# Reading the interface of a minibinder against a DUF2953 protein

The binder covers a largely helical, hydrophobic surface on a DUF2953 domain-containing protein from Bacillota, with loops and a few charged side chains at its margins. All structures and binding effects here are model predictions, and experiments might show something different.

Target sequence (possibly one domain of the protein): MQKNDEYIYVVLVRALTGLGQFARKLSGYEYTHIAVCFDEKLDDFITFSRKRHFAPFDSGFMHETLDCYAFGKNEKVKLKVFKIPVNAENMQRIRLFVDEIAGDKDYLFNLLSMATMGLFHGFRIYKAHNCMSFVGKIISLSGAVPMDKKYYKYDIRSMDELLSYFIYKEDFFYKTDIKRPDYMDRCSVFKNAGMFLALLVRLVYRMIFKSIEE

Starting binder, 64 residues in three helices: DDDDFESFAERFAERIVEENQDDDDDDNLSPEDIVSKLAFSVFSLYFGAQFGPAGLRAFLRLAR

Predicted complex (target, then binder):
């Protein structure tokens, strides 16, 4: 076994967004968002989440930075980071999966599974992900840990437990104030309600008429 | 109308059973009950995400 293993960094985030605040209230767990970074500098986090702070239902594959998590008067964010060794073959499988998701505009945010994680324990919808299932799939492809259930059945707490051997850091990280004007663009309540309803209708359609297997 | 709702509820319930390998039919919930729980959870998330904790509290008051 040769060792020039590459690494992925799984990052749990104590998010300040409305979805993060909502999830914290429901779960009672301080970490409410999850992402992956491929670089030890921890400056580019990929996930499946909102594309803009004020538009929670305009969502998809996303590159996030620390300034997505800490901004304005909120100077810092708590992160829990796991450093996971991945061999070259499995790293390539991860990159292909990420490229597929990033390159396909038909992928939707799996709002239905996220909203009901405590009741229905995670389920797939055709071409849909949320932050938990996106990262769960990457961890599955890594081959770094045995998983006792399907990747889409893990929530943030169970992901923390699964990856405990690989803990690397748990600390506060500070905003950088690098300008991100598009991320903080306003979005009216009316537009957000419209995007929510459009997403809901599309997900319901896929639940009825689309098979998971393809 | 009612037939369309019942058909959706049954298909959704079937998908949930397929995705869960628990033999836990502890709910014995009708498909309508399953969809009601889904709707409650989804709109709770909407109001929490859009309006924060105060919005969620307002929704919970209106929901029952």

Each candidate mutates the parent, the best design so far, and is compared with it. Mutations always refer to the binder.

## Candidate 1: R11L and A49I

Binder R11 touches target I208 and hydrogen-bonds to its backbone, while A49 rests on target P56. What do two greasier side chains do?

Result: The score is about level, so the parent stays. L11 keeps the packing without the hydrogen bond. I49 adds target L19 and F57, but binder L45 and Q50 lose contacts, so gains and losses may cancel.

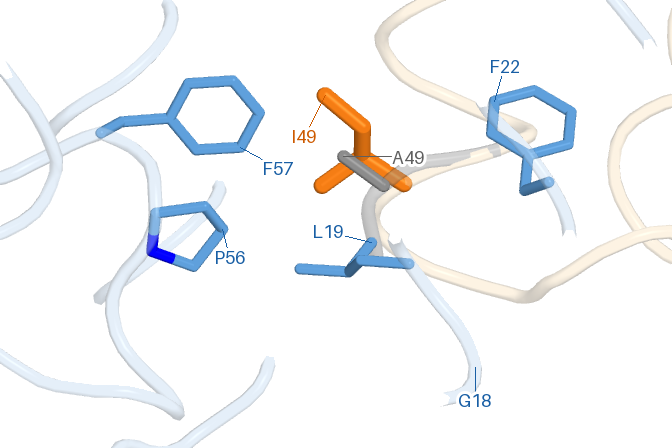
A49I beside target L19, P56 and F57, with the old side chain gray, the new one orange and target residues blue. Each close-up shows one of several predicted models, with close polar atoms joined by dashes; the text goes by what most predictions agree on, which may be fewer bonds.

## Candidate 2: F43W and Q50H

Binder F43 lies against target F196. Q50 touches target V189 and hydrogen-bonds to N192. How do tryptophan and histidine fare here?

Result: The pair is expected to hurt greatly and is dropped. No reliable binding mode emerges, so crowding by tryptophan and loss of glutamine's hydrogen bond are only possibilities.

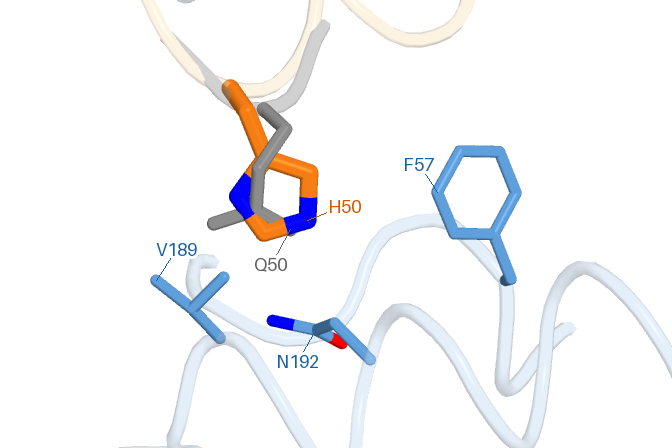
Q50H with target F57, V189 and N192.

## Candidate 3: L38E and L56D

Binder L38 meets target L112, and binder L56 meets target F22. What happens when both become acidic?

Result: This candidate is far inferior by the score and is discarded. Its placement is uncertain. Putting a charge against a hydrophobic surface is probably costly, though either mutation could be responsible.

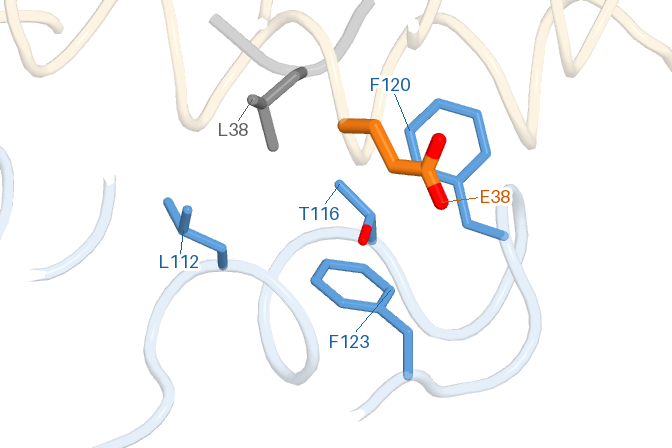
L38E overlaid on the parent's pose, near target L112, T116, F120 and F123.

## Candidate 4: F8L and D27L

In helix 1, binder F8 touches target V204 and I208. D27, in a loop, has no lasting contact. What does leucine do at both?

Result: These mutations are expected to help, and both enter the parent. L8 retains only I208, but binder F12 gains target L112, V204 and I208, and L27 reaches target F120. The smaller residue may let F12 settle in, or the loop's new hydrophobic contact may supply the benefit.

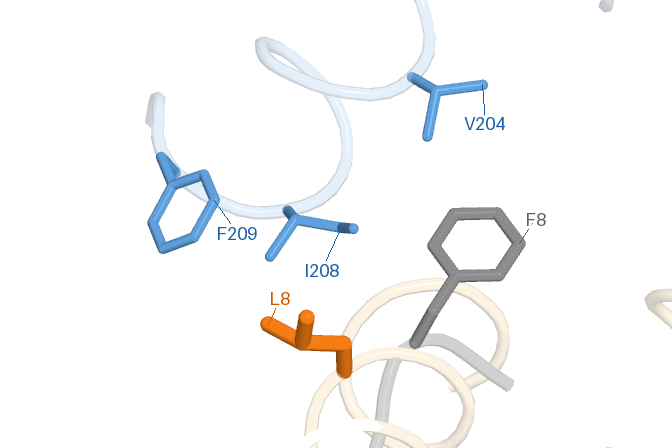
F8L with target V204, I208 and F209.

## Candidate 5: E19P and D23T

Binder E19 forms a salt bridge with target R124, touches F123, and hydrogen-bonds to Y152 and K153. Binder D23 pairs with target K153. How does replacing both acids play out?

Result: By the score the candidate is inferior, and it is set aside. Neither new residue holds a contact, and binder N20 loses its bond to target F120's backbone. The missing salt bridges are a likely cause, and proline may also disturb the helix.

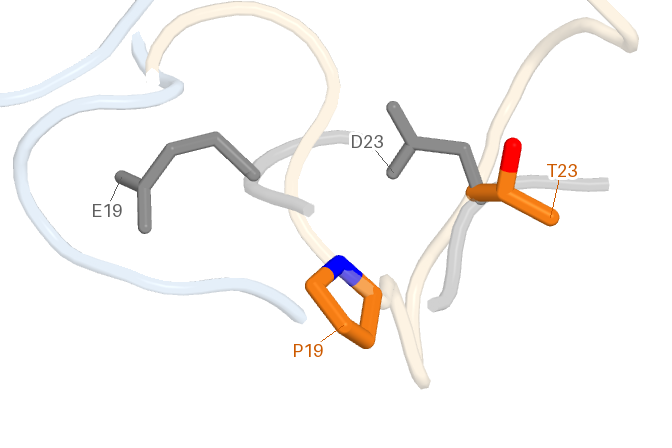
E19P and D23T, with the parent overlaid on the new pose and no target residue near enough to draw.

## Candidate 6: L38F and Q50A

Binder L38 now touches target L112, T116 and F120, while Q50 bonds to target N192. What follows from enlarging one and trimming the other?

Result: The combination is expected to hurt, so the parent remains. F38 adds target F123, but binder V42 loses target L112 and A50 loses touch altogether. Either crowding or the missing hydrogen bond could explain it.

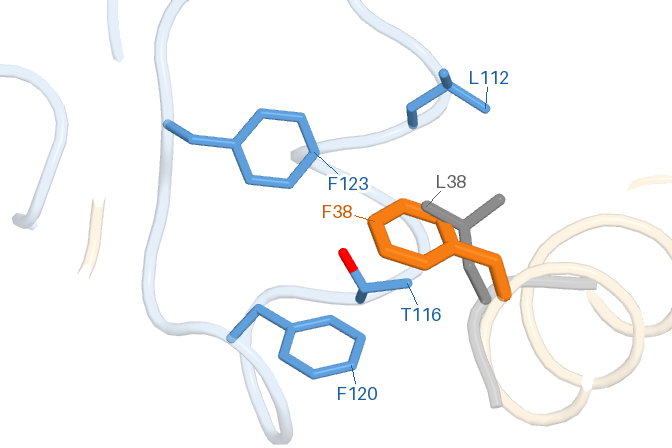
L38F among target L112, T116, F120 and F123.

## Candidate 7: V42T

Binder V42 sits against target L112 and F196. What difference does a hydroxyl make?

Result: Little difference is expected, and valine stays. T42 keeps both contacts and adds target L111. Threonine's valine-like shape probably preserves the fit.

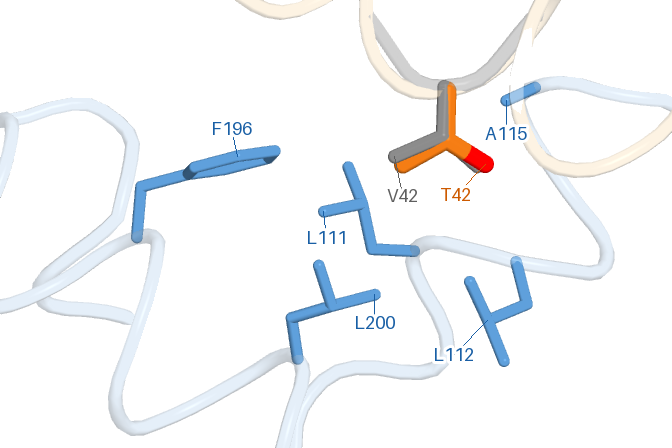
V42T with target L111, L112, A115 and F196.

## Candidate 8: L8M and L56V

Binder L8 touches target I208, and L56 touches target F22. How do other hydrophobic residues compare?

Result: Candidate and parent score about alike, and the parent is kept. Both contacts survive, suggesting that these positions allow some variation in nonpolar shape.

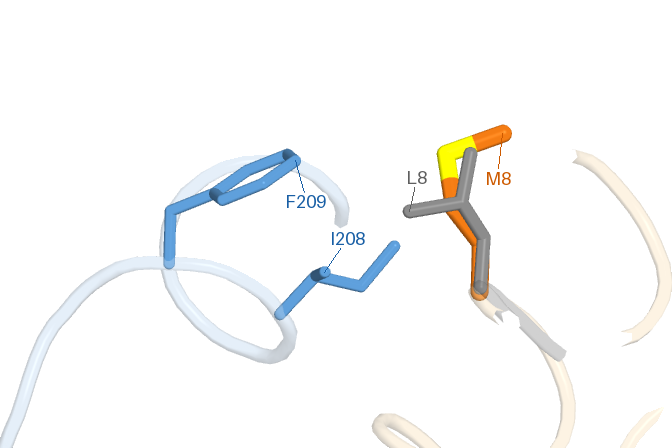
L8M beside target I208 and F209.

## Candidate 9: L8N

Binder L8's only partner is target I208. What does a polar residue of similar size do?

Result: Asparagine is inferior by the score and is not adopted. N8 gains a hydrogen bond to I208's backbone, but binder F12 loses target L112 and V204 while picking up F123. The bond apparently cannot make up for the altered hydrophobic packing.

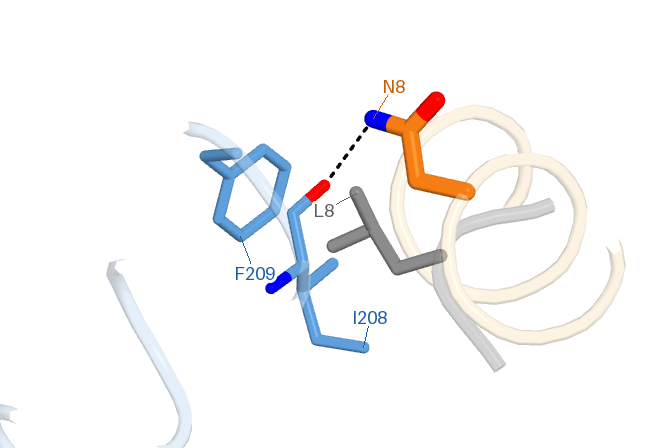
L8N near target I208 and F209, with the parent overlaid on the new pose.

## Candidate 10: G48R

Binder G48, in helix 2, has no persistent target contact. What does a long, charged side chain bring?

Result: Arginine is expected to help and joins the parent. R48 lies against target G18 and F22 and hydrogen-bonds to Q21 and G18's backbone. It probably fills unused space with its carbon chain while its tip finds polar partners. Replacing glycine may also steady the helix.

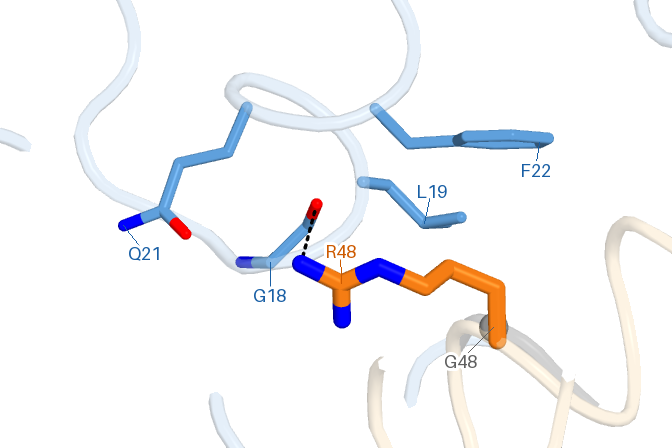
G48R with target G18, L19, Q21 and F22.

## Candidate 11: Y46A

Binder Y46 contacts target F57, A193 and F196. What is the effect of removing its ring?

Result: The mutation is expected to hurt badly, so tyrosine stays. A46 still touches F57 and F196 but loses A193, and neighbouring binder L45 loses target F57 and L111. The ring's bulk seems to fill this site and support nearby packing.

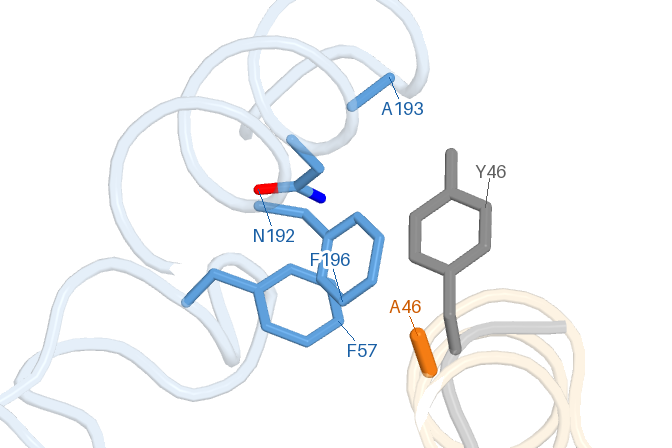
Y46A with target F57, A193 and F196.

## Candidate 12: F12H and D22Y

Binder F12 nestles among target L112, V204, M207 and I208, while binder D22 only grazes target K150. How do histidine and tyrosine perform?

Result: Far inferior by the score, the pair is dropped. The model cannot place the binder reliably. A polar ring in F12's greasy pocket is the likelier culprit, though D22Y is not tested separately.

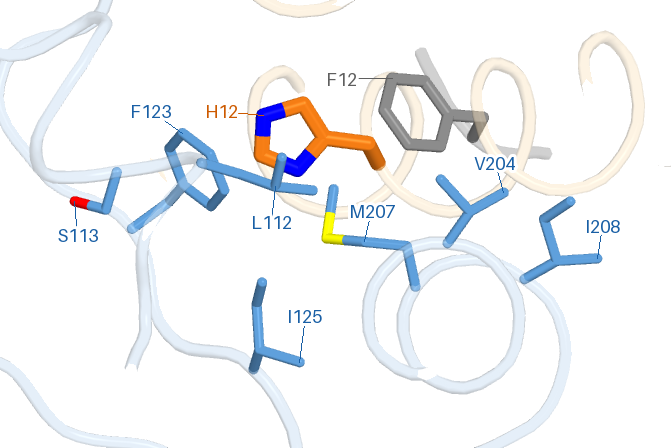
F12H overlaid on the parent's pose, among target L112, F123, V204, M207 and I208.

## Candidate 13: R11Y and E19A

Binder R11 rests on target I208 and F209, and E19 links target R124, Y152 and K153. What happens without these two charges?

Result: These mutations are expected to hurt severely and are not kept. No dependable pose is found. Alanine cannot make E19's salt bridge, a plausible cause, but tyrosine may contribute.

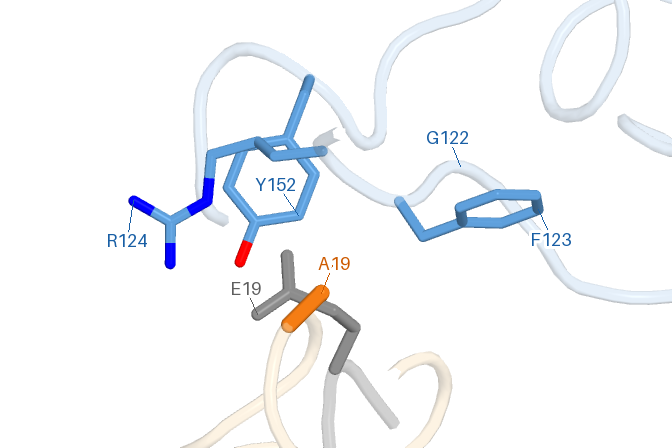
E19A overlaid on the parent's pose, near target F123, R124 and Y152.

## Candidate 14: E19D

Binder E19 reaches target R124 and Y152 with its side chain. How does a shorter acid compare?

Result: The score hardly moves, and the parent is unchanged. D19 makes all the same contacts, suggesting that either length serves. Binder R15 loses its bond to target K210's backbone and sits near the like-charged R124.

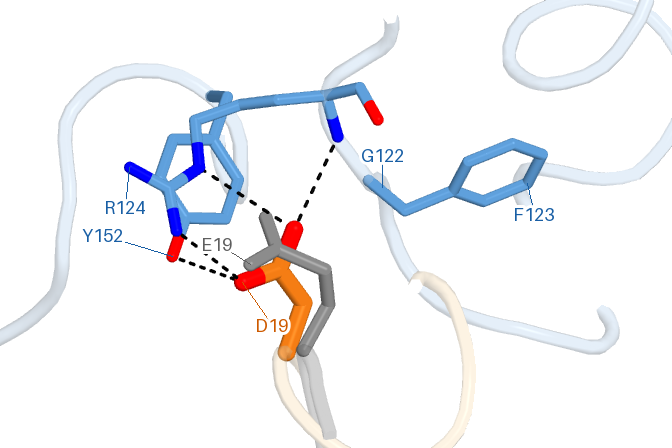
E19D with target F123, R124 and Y152.

## Candidate 15: E19D and N20D

Beside E19 and its salt bridge, binder N20 hydrogen-bonds to target K153 and F120's backbone. What do adjacent aspartates do?

Result: This candidate is far inferior by the score, has no trustworthy pose and is discarded. Since E19D alone is neutral, N20D is implicated. Aspartate lacks asparagine's amide donor, so it probably cannot bond to F120's backbone oxygen.

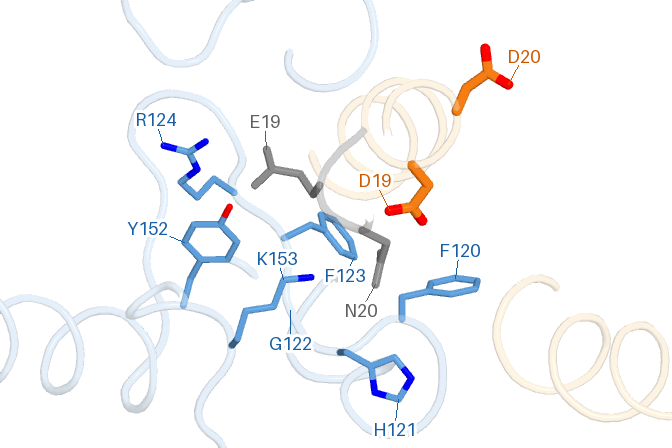
E19D and N20D overlaid on the parent's pose, near target F120, R124, Y152 and K153.

## Candidate 16: R11K and L38F

Binder R11 touches target I208 and F209, and L38 touches target L112, T116 and F120. How do lysine and phenylalanine fare together?

Result: They are expected to hurt, and neither is kept. K11 loses F209. As in candidate 6, F38 adds target F123 while binder V42 loses target L112. The repeat hints that the ring crowds its neighbour, although L38F is never tested alone.

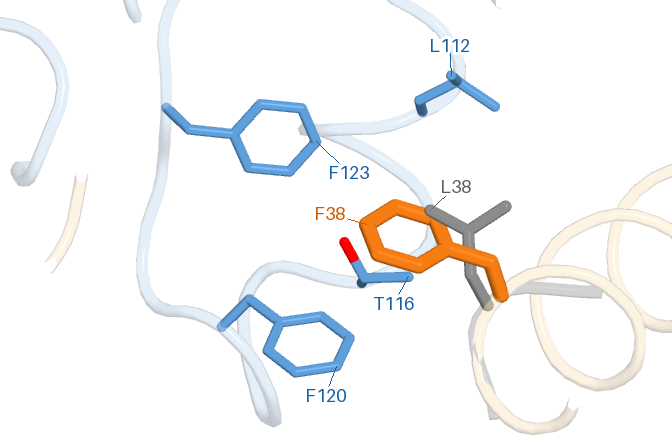
L38F with target L112, T116, F120 and F123.

## Candidate 17: E19D and L38V

Binder E19 pairs with target R124, and L38 lies on target L112, T116 and F120. What comes of shortening both?

Result: The candidate is superior by the score and becomes the parent. Both residues keep their partners, while binder L29 gains target F120 and K37 gains target L119. E19D alone is neutral, which points to L38V, possibly in concert with it. The smaller valine may let its neighbours approach more closely.

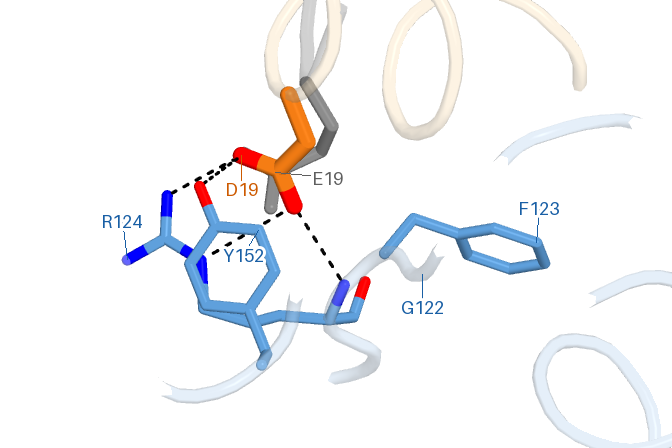
E19D beside target F123, R124 and Y152.

## Candidate 18: R15D

Binder R15 touches target M207 and I212 and bonds to R124's backbone, close to that residue's positive charge. What does reversing its charge do?

Result: The reversal is expected to hurt greatly, so arginine stays. No convincing pose remains. Aspartate could attract R124, but probably lacks the reach and hydrogen-bond donors to replace arginine's contacts.

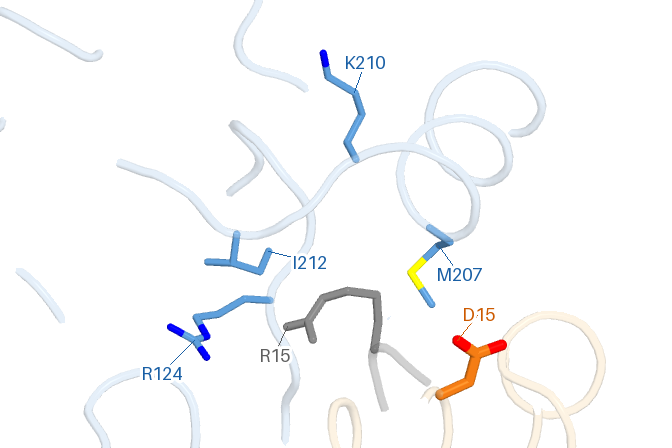
R15D overlaid on the parent's pose, near target R124, M207, K210 and I212.

## The final design

Candidate 17 is the overall best, carrying F8L, E19D, D27L, L38V and G48R. It is far superior to the start by the score, and its interface is predicted with confidence.

Final sequence: DDDDFESLAERFAERIVEDNQDDDDDLNLSPEDIVSKVAFSVFSLYFRAQFGPAGLRAFLRLAR

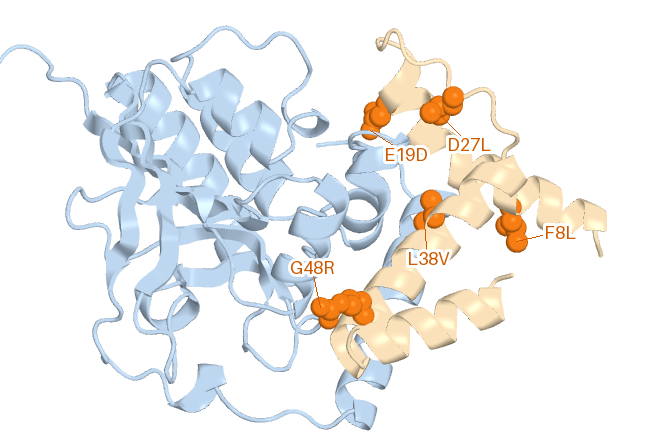
The final complex, with the target pale blue, the binder pale orange and side chains that differ from the start as orange spheres.

## What this target wants

The predictions favor a hydrophobic core with well-matched polar edges. Binder F12 fills the pocket around target V204, M207 and I208, with leucine or another nonpolar residue at position 8. Binder Y46 supplies aromatic bulk against target F57 and F196, flanked by V42, F43 and L45. Target F120 is covered by binder I16, L27, L29, I34 and a compact residue at 38, where valine does best.

At the edges, the predictions favor either acid at binder position 19 for target R124, asparagine at 20 for F120's backbone, and arginine at 15. Arginine at 48 extends the interface to target G18 and F22, though its hydrogen bonds do not persist in the final model. Binder Q50 retains its bond to target N192.

The clearest changes to avoid are trimming Y46, placing aspartate at 15 or 20, and putting asparagine at 8. Paired mutations also caution, less certainly, against histidine at 12, losing the acid at 19, phenylalanine at 38, acids at 38 and 56, and replacing F43 and Q50 together.